The surface covered by the binder lay mostly on the helices of a bacterial four helix bundle protein and extended onto adjoining loops, mixing aliphatic and aromatic side chains with polar and charged ones. Variants of an 89-residue helical minibinder were ranked against this target, each candidate being compared with the incumbent, the best design up to that point. All structures, and all verdicts on whether a mutation strengthened, weakened or maintained binding, were computed rather than measured.

The target sequence was: MQSLGNILKTKTVDKNKYIFREFQDYGVRLAEDLGDLAHKSLYIRLAKTVDRQILEQCKRFVIDSNANNKGALFMWKMKQLHQKVHNT

The starting binder sequence was: QKELEAELFDYALGQFSKVANQFNALPDGDPRVPGATDNLREAFAMAADMAGDSPEFKKKLQDAIQKHYSEAKNSQLKALLKEIIKDVS

Here is the predicted structure of the unmutated complex.
């Protein structure tokens, strides 16, 4: 049986692994939903670095618009929202 | 943050080039030319907005437009790119 200290250390390591996989999964799913899997590495990076609420707003905006180039519209909207937050 | 802005601009520039290449593949007078024109104008507008006030990004965009203009074989594309070159100068 592992000691309580070992259990807590193992749980911390597993949590970090889970968090890394979580935003990898989110980024890939986002790229899939936008038909833009060729750029999945960019979407994974966005999942790591951009507020999730901003990403969800941009996704909804794009899906509601029925745009032909959803990836391009998503990046444009995300830059507007993300730039506004950081420039203030 | 600055690295992210560069990646987003490079993405928008890539999309502009993709749309320009798709347009250039059409024969002159093809029924798809009006739609391709709208797509190119939209892709340009997005790339220009993504460039913002950055002299570096503006130059990259201008260089890409000039390259597509010099390589354009579709007459409607060449005329549109000439119009766009005038607007950014």

On the target, one helical stretch of the site included A72, L73, M75, W76, M78, K79 and H82, and another included L42, R45 and L46. Its loops contributed residues such as D36, H39, V50, N68 and N69. The starting binder could not be placed reliably on the target, so its contacts were unknown.

The first candidate carried M46V in binder helix 2, and predicted affinity was essentially unchanged. A flexible methionine gave way to a shorter, branched valine, but neither design had a dependable pose from which to read the consequences. The starting design remained the incumbent.

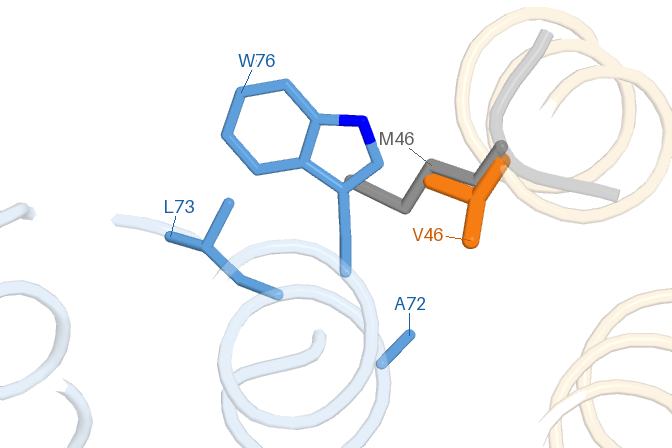
Binder mutation M46V with target A72, L73 and W76, showing the old side chain in gray, the new one in orange and the target residues in blue. In every panel, a dashed line is a polar contact in that particular model; only those that persist from model to model count as bonds in the text.

L4A, near the beginning of helix 1, was expected to hurt binding. Trimming leucine to a methyl group removed nonpolar surface that might have been buried against the target, although the placement of the binder was too uncertain to confirm this.

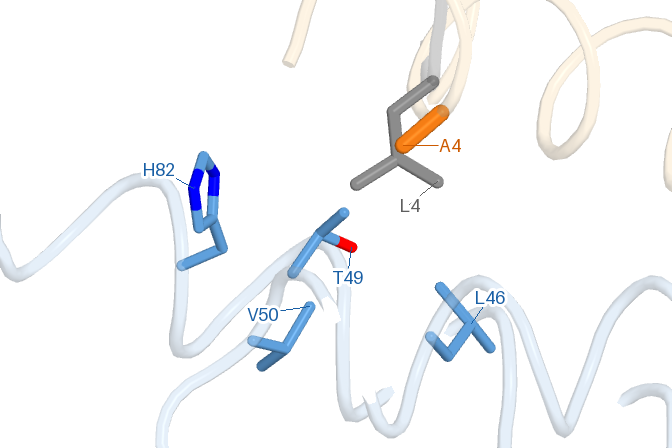
Binder mutation L4A with target L46, T49, V50 and H82.

With Y11R/M50E, predicted affinity was lower. An aromatic residue in helix 1 and a hydrophobic one in helix 2 both became charged, which would make either costlier to bury. No reliable pose emerged, and the two effects could not be separated.

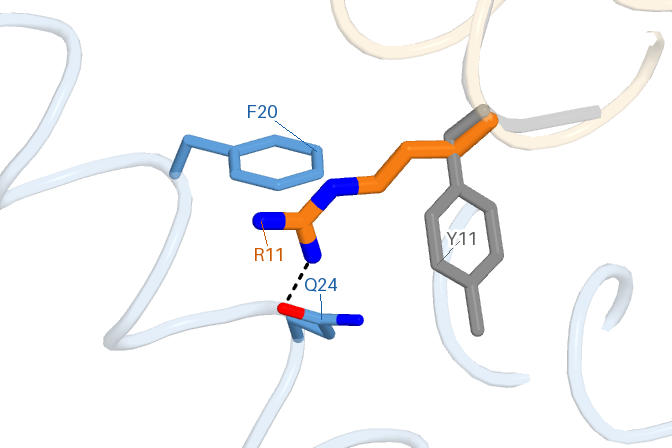
Binder mutation Y11R with target F20 and Q24, the old binder superimposed on the new pose.

L8N/D49A gave a predicted loss. The pair put a polar amide in place of a leucine in helix 1 and removed a carboxylate from helix 2. Asparagine is also a poorer helix former than leucine, but there were no trustworthy contacts against which to test any explanation.

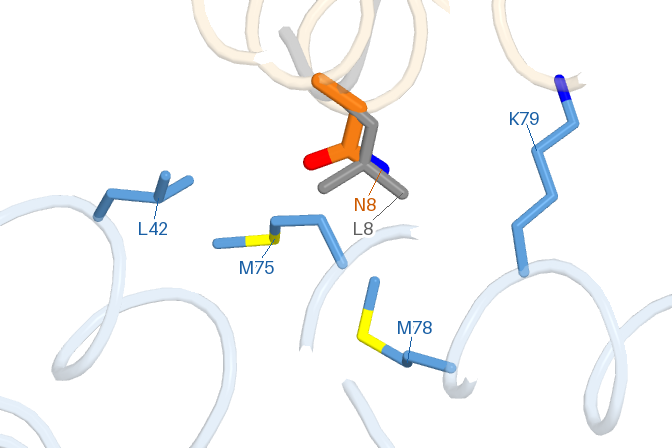
Binder mutation L8N with target L42, M75, M78 and K79.

The adjacent helix 1 mutations E7N/L8V made the design less likely to bind, by the model. Both new residues favor helices less than those they replaced, so a less stable helix was one possible cause. The binding geometry remained unresolved.

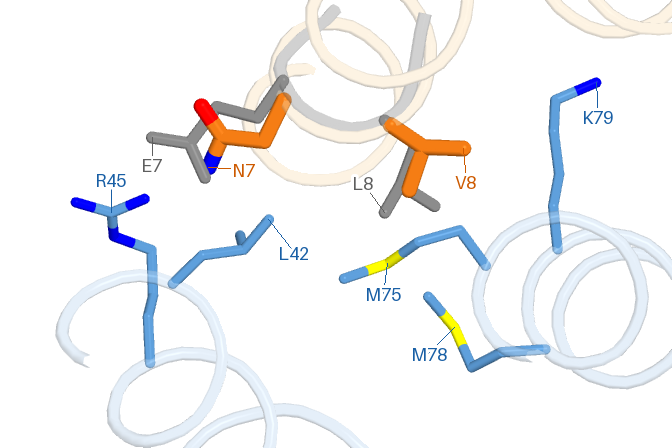
Binder mutations E7N/L8V with target L42, R45, M75, M78 and K79.

E7L/I84F left predicted affinity about where it had been. It exchanged a charge for a hydrophobic side chain in helix 1 and introduced an aromatic ring in helix 4, without giving the binder a well-defined position. The pair was not carried forward from this comparison.

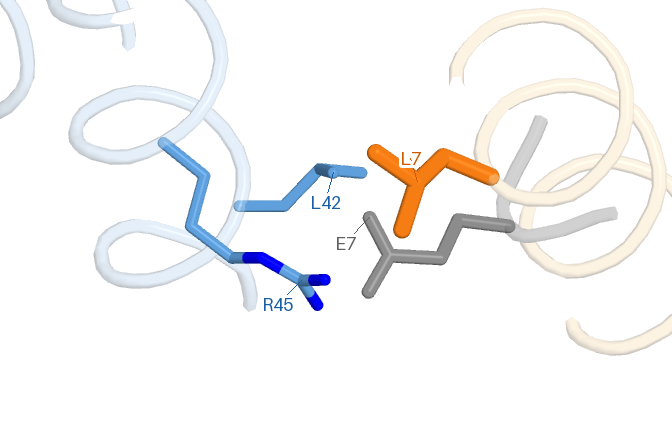
Binder mutation E7L with target L42 and R45.

For Y11R/M46W, the outcome was a predicted loss. Both candidates containing Y11R had now fared poorly, which cast suspicion on the arginine. Each had a second mutation, however, here a bulky tryptophan in helix 2, and neither yielded interpretable contacts.

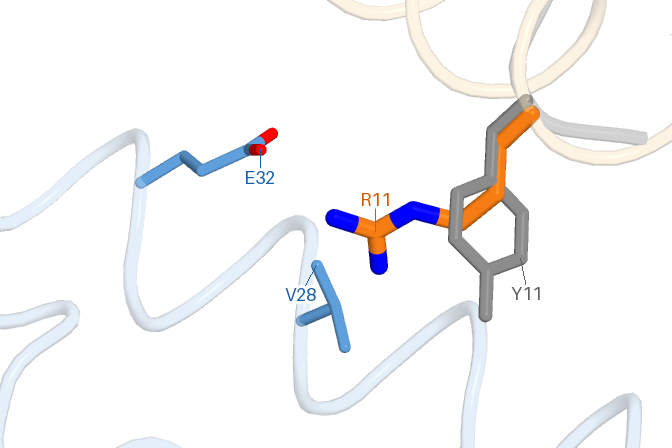
Binder mutation Y11R with target V28 and E32, the old binder superimposed on the new pose.

E7L alone was expected neither to help nor to hurt. As when it was paired with I84F, the leucine did not settle the binder on the target, and the starting design was still the incumbent.

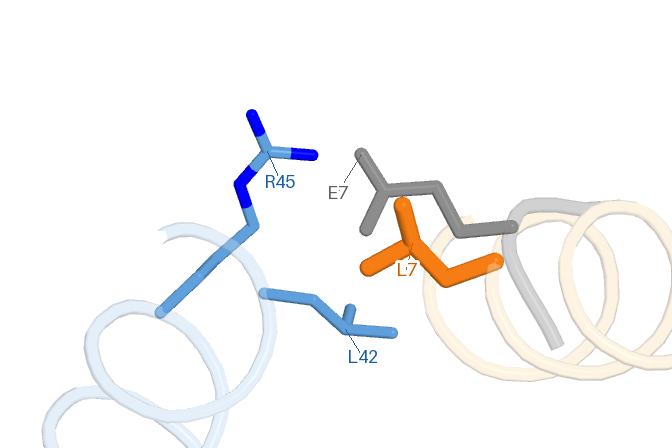
Binder mutation E7L beside target L42 and R45.

Q1S/A12V produced a predicted gain and became the incumbent. The complex could now be modelled with confidence. Binder S1, at the amino terminus, grazed target H82, while V12 in helix 1 lay in light contact with target A72, M75 and W76. Valine may have filled the space over this nonpolar patch better than alanine, but the contacts were slight and neither mutation was tested alone.

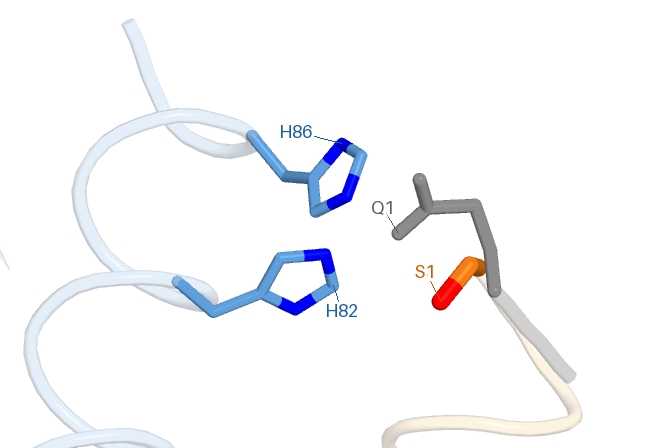
Binder mutation Q1S with target H82 and H86.

On this background, M46A lowered predicted affinity. In the incumbent, binder M46 reached from helix 2 to rest against target A72, L73 and W76. With alanine there, the binder could no longer be positioned reliably, suggesting that the long, pliable side chain helped to anchor it on this hydrophobic surface.

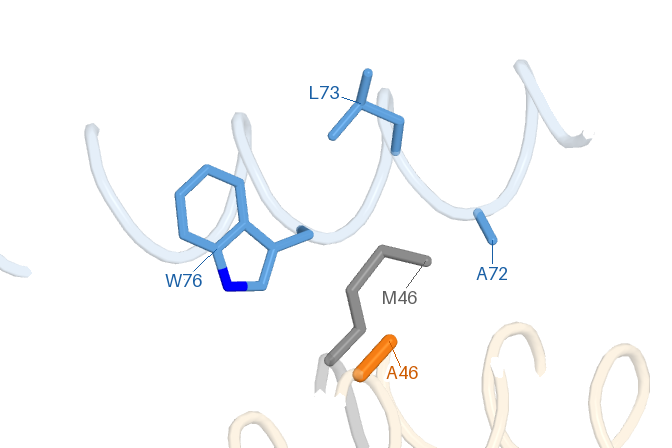
Binder mutation M46A with target A72, L73 and W76.

E7L/I84F was then applied to the Q1S/A12V design, and predicted affinity was higher, so both mutations were retained. Binder E7 had lain against target L42 and R45 and formed a salt bridge with the arginine. L7 gave up the salt bridge but kept both neighbors, a reasonable fit because the stem of an arginine offers nonpolar surface. Nearby, binder L4 gained packing against target V50 and H82, and binder L8 against target K79, as though helix 1 had seated more closely.

Binder position 84 made no persistent target contact as either isoleucine or phenylalanine, although an effect through the fold could not be excluded. Since the same pair had been neutral in the starting design, its benefit apparently depended on the mutations already in place.

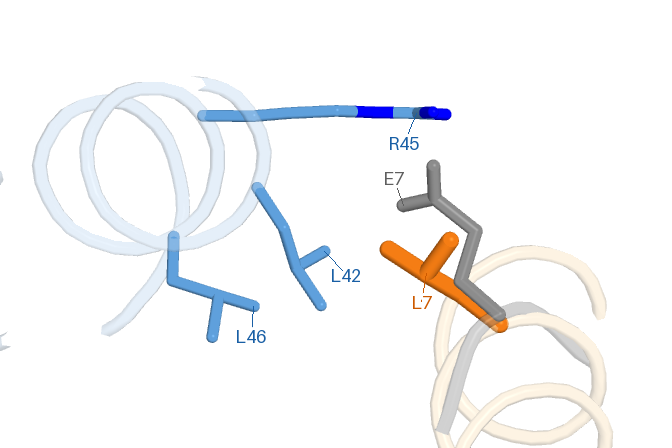
Binder mutation E7L with target L42, R45 and L46.

V12L/D49E, which lengthened a side chain in each of the first two helices, was expected to hurt. Binder L12 pressed on target A72, where valine had brushed A72, M75 and W76. Binder D49 had hydrogen-bonded to target W76 and Q80, whereas E49 bonded to and leaned on W76 but lost Q80. Elsewhere, binder Y11 gained packing with target D36, and binder M50 lost its packing with target W76. The longer residues may have disturbed a close fit around the tryptophan, though either could have been responsible.

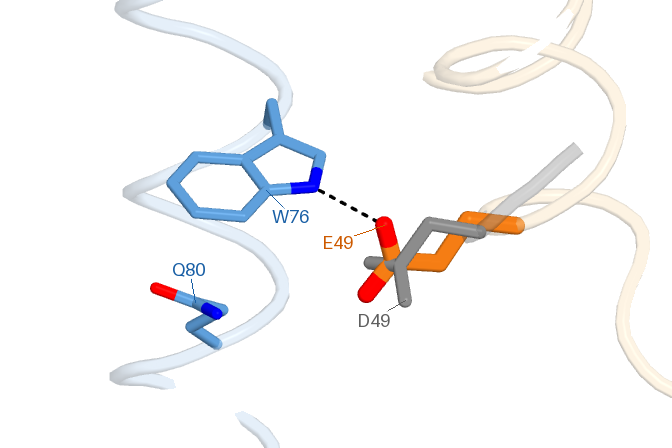
Binder mutation D49E with target W76 and Q80.

M46A, repeated in the incumbent that now included E7L/I84F, again gave a predicted loss. This time the pose remained interpretable, and the alanine kept none of the methionine's contacts with target A72, L73 and W76. Lost hydrophobic packing was therefore the likely cause. The earlier neutrality of M46V did not contradict this, since the starting design may have had little organized packing to lose.

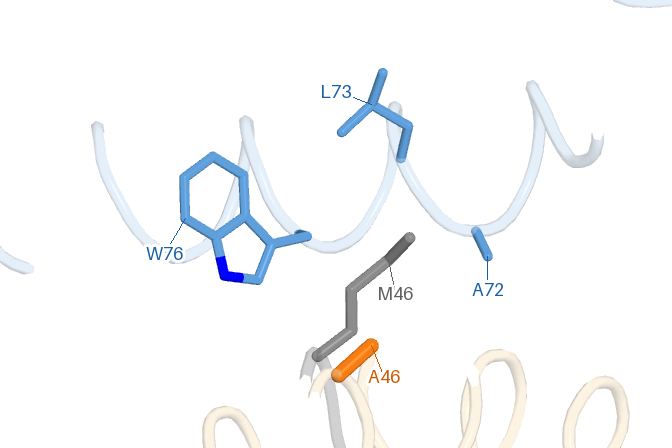
Binder mutation M46A beside target A72, L73 and W76.

With Y11L/Q15Y, on successive turns of helix 1, predicted affinity was far lower. Binder Y11 had hydrogen-bonded to target D36 while nestling among H39, L42, G71, A72 and M75, and leucine kept only L42 and M75. Binder Q15 had hydrogen-bonded to target N69 and rested on A72. The new Y15 lost the N69 bond, instead bonding to target D36 and H39 and packing against them, G71 and A72. Contacts also formed between binder V12 and target M75, and between binder N39 and target N68.

The relocated tyrosine thus recovered many of the original's partners without rescuing the design. The exact seat of the ring, the glutamine's bond to the loop, or both probably mattered more than the added contacts.

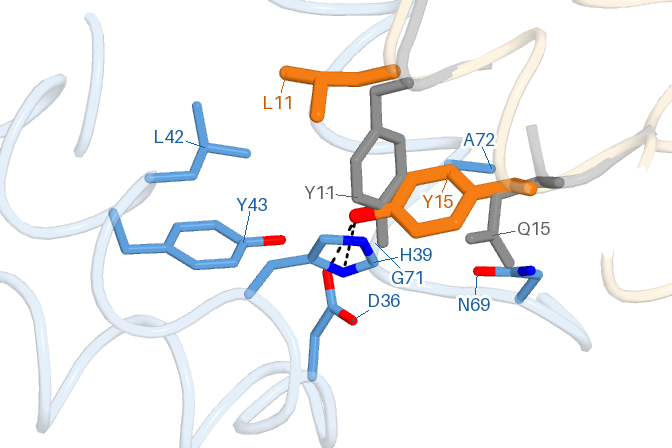
Binder mutations Y11L/Q15Y with target D36, H39, L42, Y43, N69, G71 and A72.

A43I in helix 2 brought a large predicted gain and was carried forward. The alanine had made no lasting contact with the target, whereas isoleucine reached the target loop and packed against N69. Because this was a single mutation, the gain could be assigned to it. The larger side chain plausibly closed a gap, using a polar residue as a packing surface, although that contact alone did not obviously account for the size of the effect.

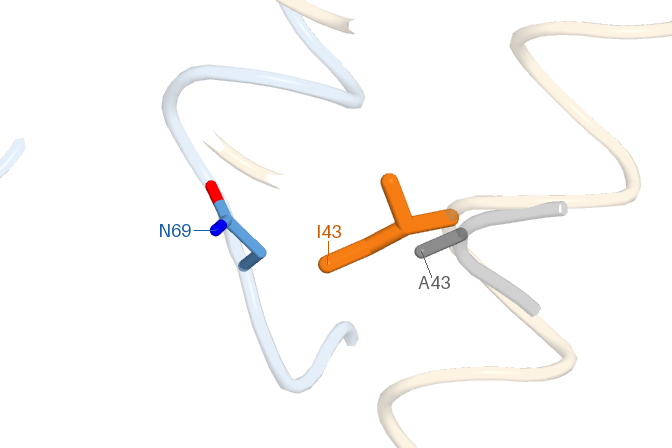
Binder mutation A43I with target N69.

I43Y/M50E made the design far less likely to bind, by the model. In the incumbent, binder I43 met target N69, while binder M50, further along helix 2, lay against target W76 and K79 and made a backbone hydrogen bond with K79. The candidate had no dependable pose. Tyrosine may have been too large for the space by the loop, or glutamate ill suited to covering the tryptophan despite the neighboring lysine. M50E had now appeared in two unfavorable pairs, but never alone.

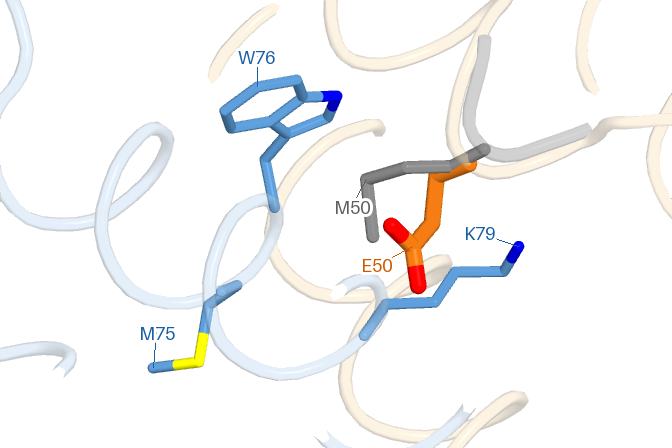
Binder mutation M50E with target M75, W76 and K79, the variant superimposed on the earlier design's pose.

E5N/E42S made no appreciable difference to predicted affinity, and the incumbent stood. In helix 1, binder E5 had only skimmed target K79 and Q83, and asparagine kept a faint contact with K79. In helix 2, serine lost the hydrogen bond from binder E42 to the backbone of target N68. That bond was apparently dispensable, perhaps because water could replace it.

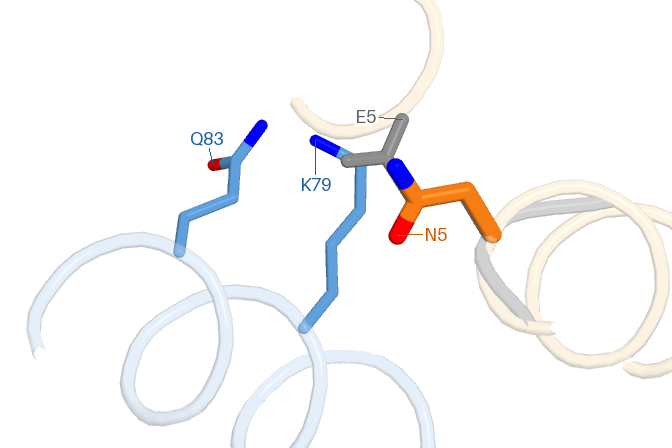
Binder mutation E5N with target K79 and Q83.

For E5T/V19S, both in helix 1, predicted affinity was about the same, and neither mutation was kept. Binder T5 packed against target K79 more fully than glutamate had, while S19 lost the valine's marginal contact with target N69. Both positions seemed peripheral, although small opposing effects could have cancelled.

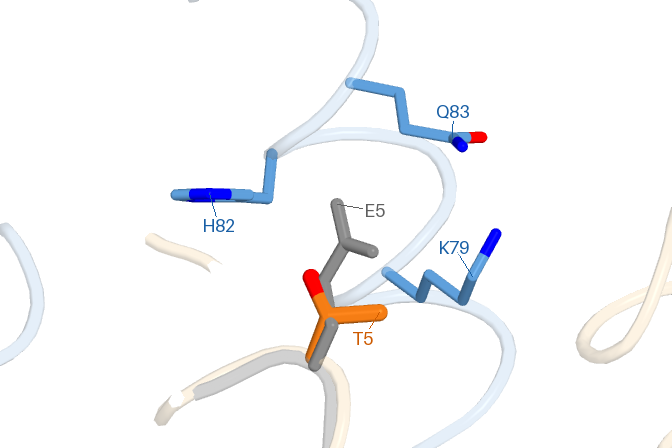
Binder mutation E5T with target K79, H82 and Q83.

The best design overall was therefore Q1S/E7L/A12V/A43I/I84F, which had a confidently modelled interface and far higher predicted affinity than the starting binder.

Its sequence was: SKELEALLFDYVLGQFSKVANQFNALPDGDPRVPGATDNLREIFAMAADMAGDSPEFKKKLQDAIQKHYSEAKNSQLKALLKEFIKDVS

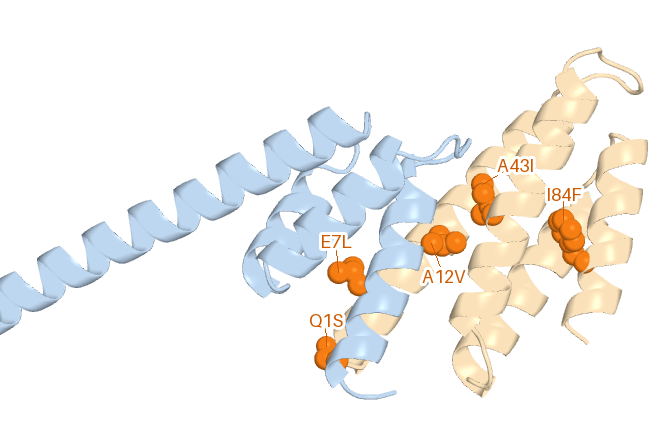
The whole final complex, with the target in pale blue, the binder in pale orange and the side chains that differ from the start as orange spheres.

Taken together, the predictions favored a binder that laid two helices across the target, with closely fitted nonpolar side chains flanked by hydrogen bonds. On helix 1, this meant leucines at positions 4, 7 and 8, with L4 against target V50 and H82, L7 against target L42 and R45, and L8 against target M75, M78 and K79. Binder Y11 combined broad aromatic packing with a bond to target D36, a compact valine at position 12 covered target A72, and binder Q15 offered an amide to target N69. On helix 2, the best-isolated evidence supported a branched hydrophobic residue at position 43, against target N69, and a long one at position 46, over target A72, L73 and W76. Binder D49 and M50 completed the surroundings of that tryptophan with a short hydrogen-bond acceptor and a flexible nonpolar chain. Binder positions 5, 19 and 42 appeared more permissive.

The predictions disfavored cutting binder L4 or M46 back to alanine. On the weaker evidence of paired mutations, they also argued against placing charges at binder positions 11 and 50, replacing L8 with asparagine or valine, moving the tyrosine from position 11 to 15, and enlarging V12, I43 or D49 beyond the size that fitted.